The target was a bacterial DUF86 domain-containing protein.

Target sequence: MNQKANKLLSFLNETIDYFLKKYKSIDKNRYFADRDARAILDKTINDIILCIVDICEEILKINNRTIPDTYKDTVLACYEFIGDLALKLAPLTKHRNETIHQYLKMNWYNIQIVKSKLPEIQDFLKKTQNIFNS

Starting minibinder sequence: DNMSPEERKILNYLLAENKAIEVFILVSIMMKKPGVSKKSLEEFEKALKYILQFMKDNGVEPDDETVVDAKKLLKKVKKEKPQ

Structure prediction before any mutation:
């Protein structure tokens, strides 16, 4: 078993659980009114997304593949290993310029999109656990 | 509705980006397969034109990475067409 992969899988699982707990306790009004609440959800989402990318990098490494230059392409490169999950999860890695109009509302609705994709993220966790255990 | 018009524009922007990336990735994968038919190339062209218009209609900037990538792939699809 790859020790780095085990750490990443554990971190993803723990961070999903933490996200769900905080998501339930931080509603829209609190998110907009409370800087600390925003920091909690924003960081937790970023940690989930980066962990998915890191897991994808490990899959590519164990299969002797080159690591693409972007997060989106790294997730895409895993299509042969994780199938349609690559299509559904790659959009989560999209970097957005923080100068875009309505930055605060943008972050809130991005959190809702990540929340709506939790079933796919859980499927990713299960499928990648199987890949690393094979 | 419990969403402001500004919030709805933001959600529509994000959904357009997500869908466009999914379509772009699918066409990219299909273009790498050997023996892509003329019919498939026509469908890829339609799909790429659709997501480019969809992103534009929902306020995605012309210099956005997905817009640039989709335009490049569209050019490749057009070059792969017979004659």
């Amino acid at each position: 078993m790859n020790q780095k992969a085990n750490k990443l899988l554990s971190f993803l699982n723990e961070t999903i659980d933490y996200f769900l707990k905080k998501y339930k306790s931080i509603d829209k009004n609190r998110y907009f009114a409370d800087r600390d609440a925003r920091a909690i959800l924003d960081k937790t989402i970023n940690d989930i997304i980066l962990c998915i990318v890191d897991i994808c990098e490990e899959i590519l490494k164990i299969n002797n593949r080159t690591i693409p230059d972007t997060y989106k392409d790294t997730v895409l490169a895993c299509y042969e290993f994780i199938g349609d999950l690559a299509l559904k999860l790659a959009p989560l890695t999209k970097h957005r310029n923080e100068t875009i109009h309505q930055y605060l509302k943008m972050n809130w609705y991005n959190i809702q999109i990540v929340k709506s994709k939790l079933p796919e993220i859980q499927d990713f966790l299960k499928k990648t656990q199987n890949i690393f255990n094979s | 509705d419990n969403m402001s018009p500004e919030e709805r524009k933001i959600l529509n922007y994000l959904l357009a980006e997500n869908k466009a990336i999914e379509v772009f990735i699918l066409v990219s994968i299909m273009m790498k397969k050997p023996g892509v038919s003329k019919k498939s190339l026509e469908e890829f062209e339609k799909a790429l034109k659709y997501i480019l218009q969809f992103m534009k209609d929902n306020g995605v900037e012309p210099d956005d990475e997905t817009v640039v990538d989709a335009k490049k792939l569209l050019k490749k699809v057009k070059k792969e067409k017979p004659q």

All structures and outcomes described here were predicted by computation, not measured in an experiment.

The first variant changed binder glutamate 7 to aspartate. Glu7, in helix 1, formed a salt bridge with target Lys28, lay against Lys105 and Tyr109, and hydrogen-bonded to that tyrosine. Predicted affinity increased greatly. Asp7 kept these interactions and added a salt bridge to target Lys105. Aspartate is one methylene shorter, which probably placed its charge where both lysines could reach it. This variant became the working design.

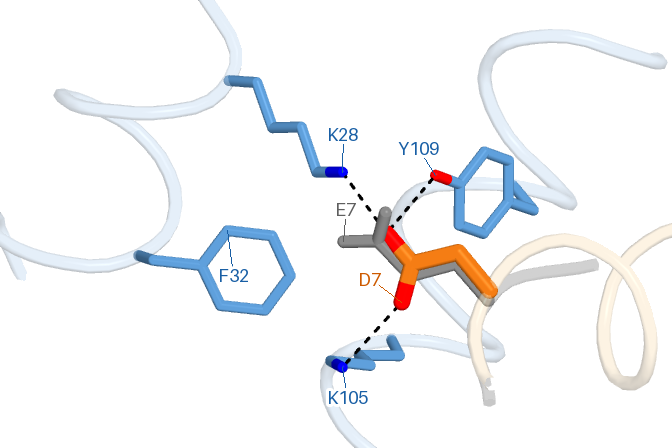
Binder glutamate 7 (gray) to aspartate (orange), with target Lys28, Phe32, Lys105 and Tyr109 in blue. Throughout, dashed lines are the polar contacts of just the one model drawn; the discussion ignores those that don't recur across predictions.

Farther along helix 1, glutamate 17 was changed to glutamine. In the working design, Glu17 formed salt bridges with target Lys94 and Arg96. The variant scored above that design, and the mutation was carried forward. Gln17 hydrogen-bonded to target Arg96, and neighboring binder Asn18 gained a hydrogen bond to the same arginine. The neutral amide may have allowed a better local arrangement, outweighing the lost charge pairing.

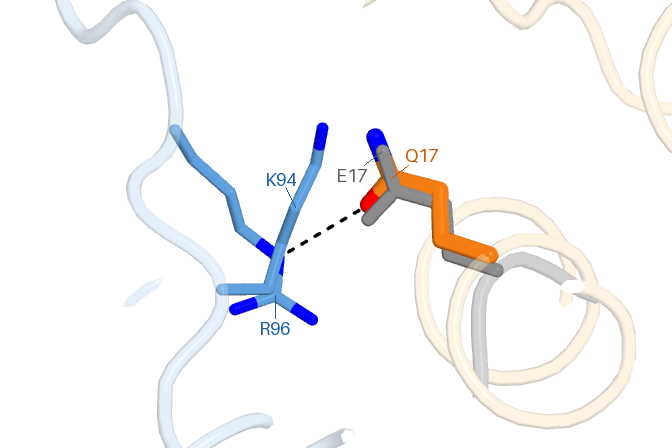
Glutamate 17 to glutamine, beside target Lys94 and Arg96.

Changing aspartate 64 to glutamine altered a binder loop residue that formed a salt bridge with target Lys94. The modelled interface deteriorated sharply, and Asp64 was retained. The variant could not be placed reliably on the target. With position 17 already neutral, Asp64 may have been an especially important charge partner for that lysine.

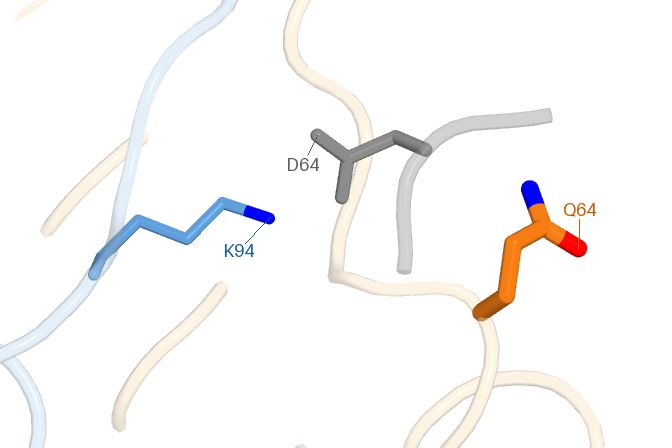
Aspartate 64 to glutamine near target Lys94, with the variant superimposed on the earlier design's pose.

In the same loop, glutamate 61 was changed to phenylalanine. Glu61 had no consistent contact with the target. Predicted affinity decreased, and the mutation was dropped. Phe61 found no regular partner either, while distant binder Leu11 lost its contact with target Ile113. An aromatic ring may be unfavorable on an exposed loop, but the contacts offered no direct explanation.

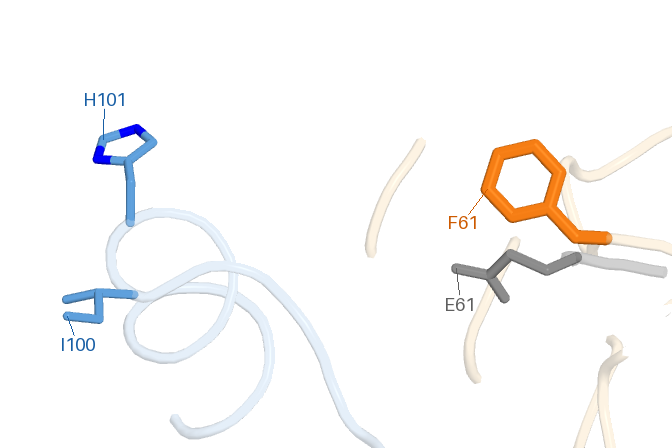
Glutamate 61 to phenylalanine, with target Ile100 and His101.

The next mutation was asparagine 18 to phenylalanine, in helix 1. Asn18 rested against target Pro91 and hydrogen-bonded to Arg96. The variant scored about level with the working design and was not adopted. Phe18 gave up the hydrogen bond but touched target Pro91, Leu92, Ile113 and Lys117. The broader packing seemingly did no more than compensate for the lost polar interaction.

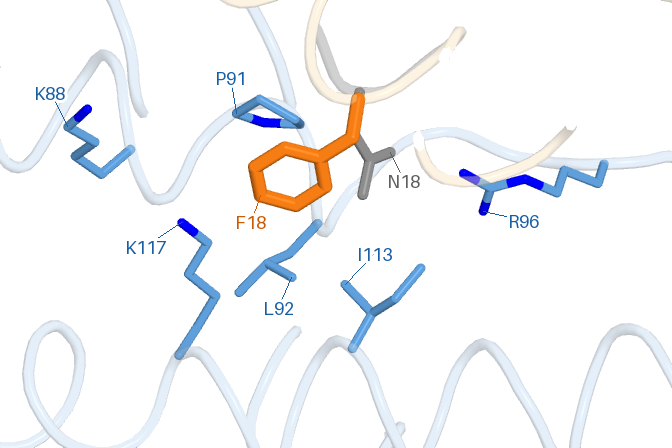
Asparagine 18 to phenylalanine, among target Lys88, Pro91, Leu92, Arg96, Ile113 and Lys117.

Near the start of helix 1, glutamate 6 was changed to leucine. Glu6 made a hydrogen bond to target Gln102 and a salt bridge with Lys105. Predicted affinity was essentially unchanged, so Glu6 stayed. Leu6 leaned against the same target residues, suggesting that contact with the carbon portions of their side chains could substitute for bonds to their polar tips.

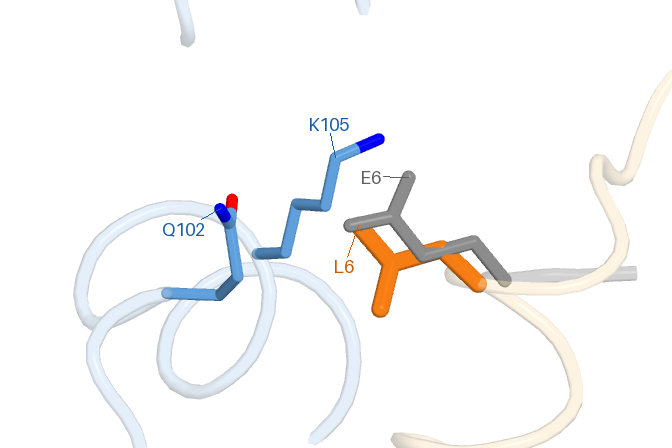
Glutamate 6 to leucine, next to target Gln102 and Lys105.

In binder helix 3, glutamate 65 was changed to tryptophan. Glu65 only grazed target Thr70, Lys72 and Lys94. This variant scored far below the working design and was set aside. No dependable binding geometry emerged. The large indole may have crowded the edge of the interface, or the negative charge may have mattered near the lysines even without close contact.

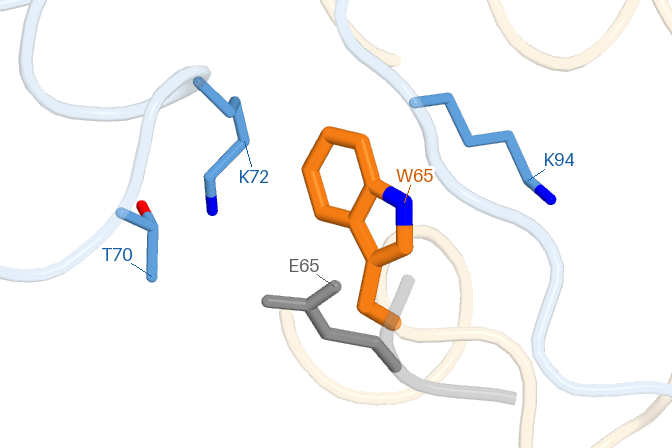
Glutamate 65 to tryptophan, near target Thr70, Lys72 and Lys94.

Another variant changed binder asparagine 18 to proline, again replacing the side chain that met target Pro91 and Arg96. Predicted affinity decreased steeply, and Asn18 was kept. The binder's position on the target became uncertain. Since phenylalanine had been tolerated without the hydrogen bond, the likelier cause lay in the backbone: proline lacks an amide hydrogen and tends to distort the middle of a helix.

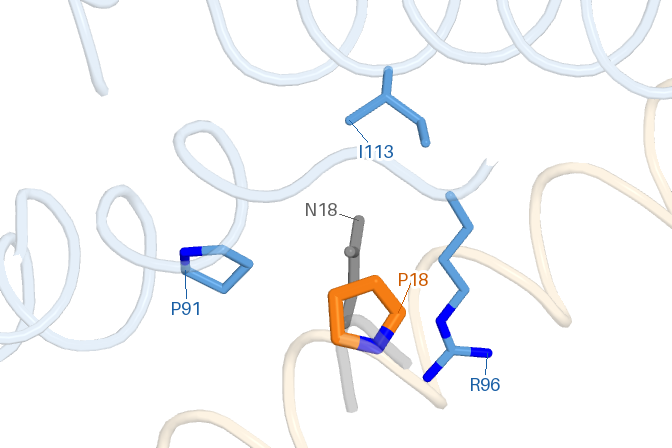
Asparagine 18 to proline, with target Pro91, Arg96 and Ile113.

One helical turn earlier, leucine 14 was changed to proline. Leu14 nestled among target Arg96, Met106, Tyr109 and Ile113. The modelled interface deteriorated severely, leaving the working design as it was. The prediction gave no trustworthy arrangement of the complex. Proline probably both disturbed helix 1 and removed much of a central hydrophobic contact.

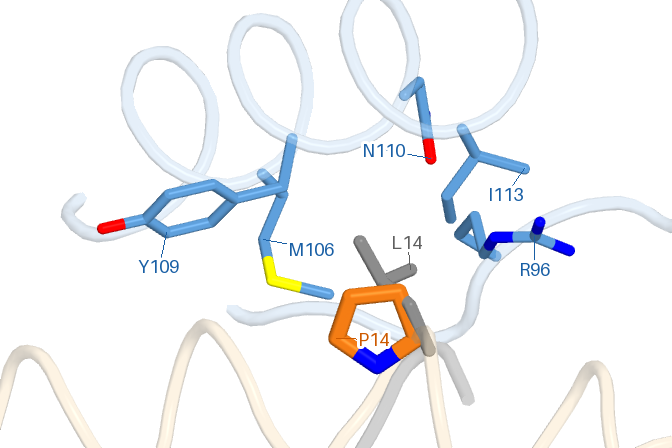
Leucine 14 to proline, among target Arg96, Met106, Tyr109, Asn110 and Ile113.

Changing glutamate 61 to lysine reversed the charge at a binder loop position with no persistent target contact. The variant scored much like the working design and was not carried forward. Lys61 also stayed unengaged. Together with the phenylalanine result, this suggested that the position accepted either charge more readily than a hydrophobic ring.

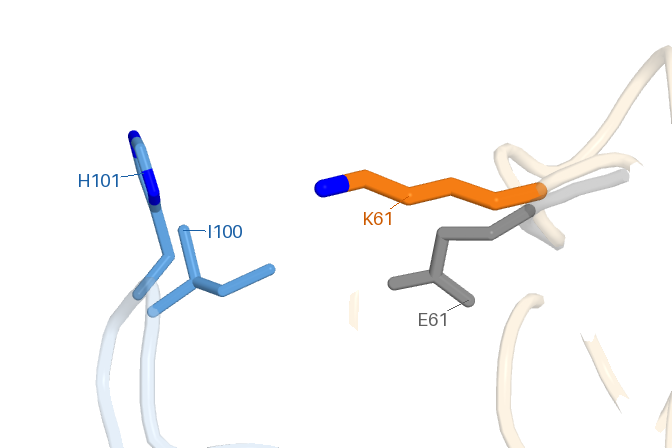
Glutamate 61 to lysine, with target Ile100 and His101.

At the binder's amino terminus, aspartate 1 was changed to tyrosine. Asp1 made no lasting contact with the target. Predicted affinity held about steady, and Asp1 remained. Tyr1 gained no partner, so this end of the chain probably lay too far from the interface to matter.

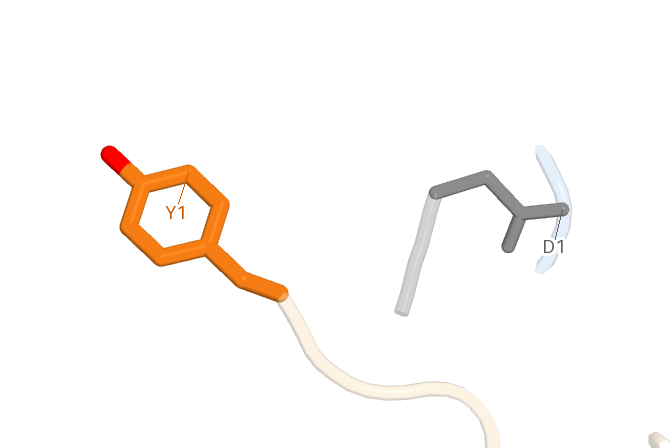
Aspartate 1 to tyrosine, with the old binder superimposed on the new pose and no target residue close enough to draw.

Binder leucine 14 was then changed to phenylalanine, at the helix 1 site facing target Arg96, Met106, Tyr109 and Ile113. The variant scored far below the working design, which kept Leu14. Its placement was too uncertain to assign contacts. Phenylalanine is hydrophobic and fits a helix much better than proline, so the site appeared to depend on leucine's size and shape as well.

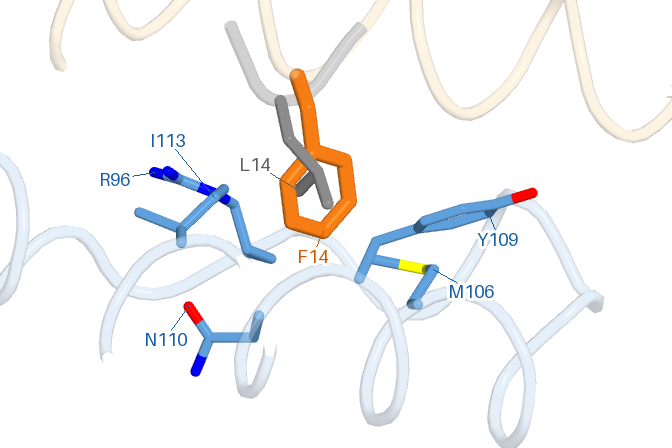
Leucine 14 to phenylalanine, among target Arg96, Met106, Tyr109, Asn110 and Ile113.

The mutation of aspartate 7 to isoleucine replaced the helix 1 residue that paired with target Lys28 and Lys105 and hydrogen-bonded to Tyr109. A large decrease in predicted affinity followed, and Asp7 was retained. The complex had no well-defined geometry. Unlike glutamate or aspartate, isoleucine offers neither charge nor a side-chain hydrogen bond, which likely left these target groups without a partner.

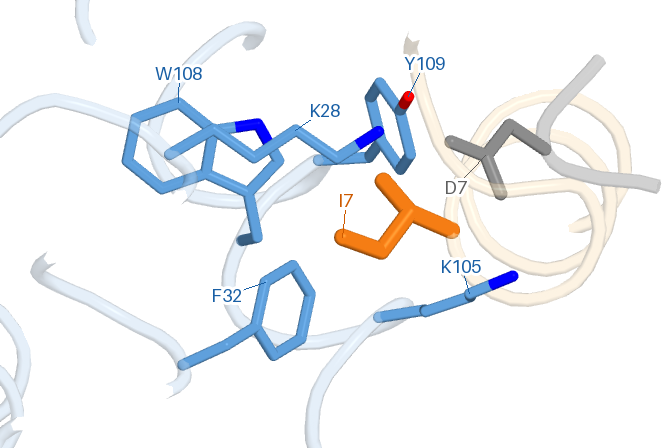
Aspartate 7 to isoleucine, with the variant superimposed on the earlier design's pose beside target Lys28, Phe32, Lys105, Trp108 and Tyr109.

Toward the far end of helix 1, isoleucine 29 was changed to phenylalanine. Ile29 sat against target Leu76 and Tyr79. The modelled interface deteriorated markedly, and the mutation was discarded. Phe29 still touched target Tyr79 but exchanged Leu76 for Leu87. Meanwhile, binder Leu26 lost contact with target Leu87, and binder Leu11 with target Ile113. The ring may have acted as a wedge, disturbing packing along the helix.

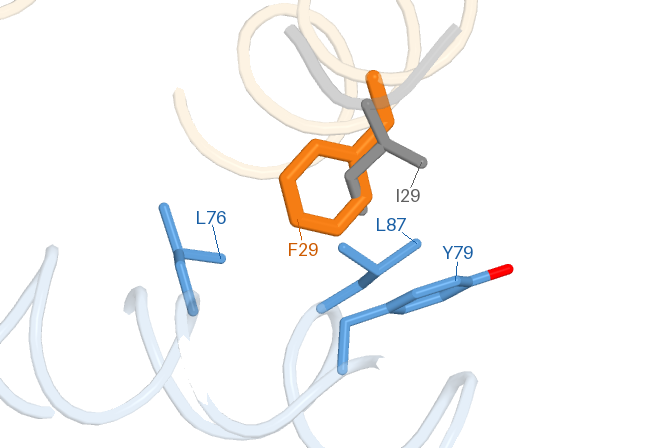
Isoleucine 29 to phenylalanine, facing target Leu76, Tyr79 and Leu87.

A turn away, binder isoleucine 25 was changed to glycine. Ile25 lay against target Leu76 and Leu87. Predicted affinity increased greatly, and this variant became the working design. Gly25 only brushed those leucines, and binder Ile29 lost its contact with target Leu76. These losses did not themselves explain the gain. Removing a bulky, branched side chain may have relieved crowding and let the helix settle better, despite glycine's usual cost to helix stability.

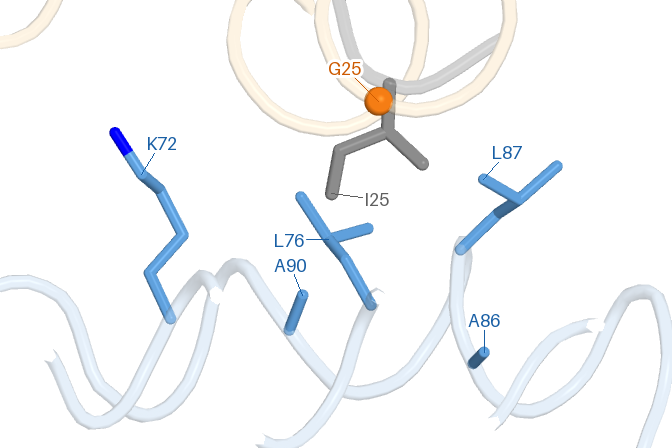
Isoleucine 25 to glycine, with target Lys72, Leu76, Ala86, Leu87 and Ala90.

On this background, binder isoleucine 29 was changed to valine. Ile29 now touched only target Tyr79. The modelled interface was about as good as before, and Ile29 stayed. Val29 preserved the tyrosine contact, and binder Glu22 gained a contact with target Lys88. A smaller branched side chain apparently sufficed where the larger phenylalanine had fitted poorly in the earlier design.

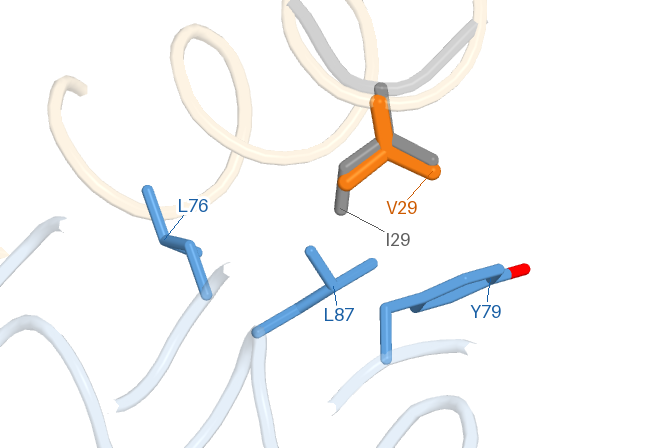
Isoleucine 29 to valine, facing target Leu76, Tyr79 and Leu87.

In binder helix 2, phenylalanine 54 was changed to leucine. Phe54 had no sustained contact with the target. The variant scored on a par with the working design and was not adopted. Leu54 likewise stayed out of the interface, and exchanging one hydrophobic residue for another presumably left the fold intact.

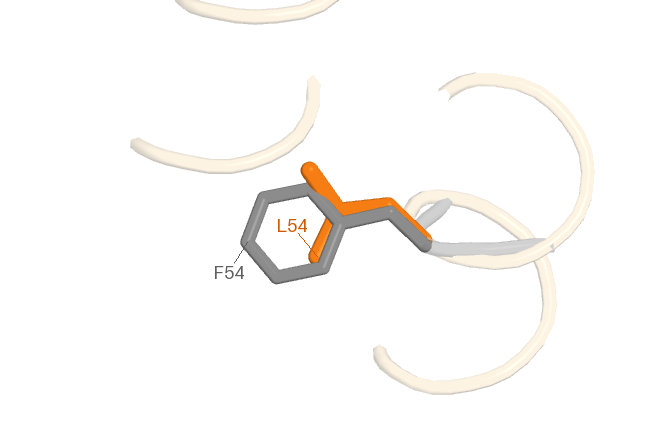
Phenylalanine 54 to leucine, with no target residue near enough to draw.

The best design overall combined glutamate 7 to aspartate, glutamate 17 to glutamine and isoleucine 25 to glycine. It scored far above the starting design, and its interface was predicted with confidence.

Final minibinder sequence: DNMSPEDRKILNYLLAQNKAIEVFGLVSIMMKKPGVSKKSLEEFEKALKYILQFMKDNGVEPDDETVVDAKKLLKKVKKEKPQ

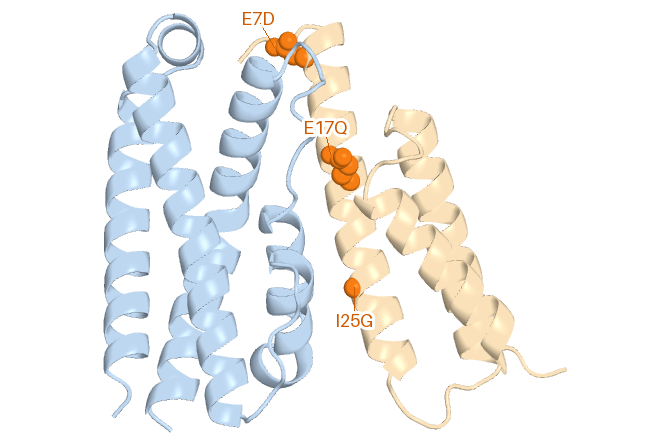
The whole final complex, with the target pale blue, the binder pale orange and the side chains that differ from the start as orange spheres.

Against this target, the predictions favored a long binder helix with closely fitted hydrophobic side chains, supported by acidic residues facing the target's lysines. Binder Ile10, Leu11, Tyr13, Leu14 and Leu15 covered the patch formed by target Met106, Tyr109 and Ile113, with leucine strongly preferred among the residues tried at position 14. Farther along, binder Ile21 met target Ala90 and Pro91, while binder Phe24, Leu26 and Ile29 met target Leu76, Leu87 and Tyr79, respectively. In that stretch, the predictions favored glycine over isoleucine at position 25 and a modest aliphatic residue, isoleucine or valine, at position 29.

Among the polar positions, the favored binder residues were a short acid at 7 for target Lys28 and Lys105, a neutral glutamine at 17 for target Arg96, and aspartate at 64 for target Lys94. Binder Thr66 and Asp69 also engaged target Lys94 and Lys72, respectively, though neither was varied. Binder positions 1, 6 and 54 tolerated the replacements tried, as 18 did phenylalanine and 61 did lysine. The predictions argued against proline within helix 1, against removing the acids at 7 and 64, and against bulky aromatic side chains at 14, 29, 65 and, less strongly, 61.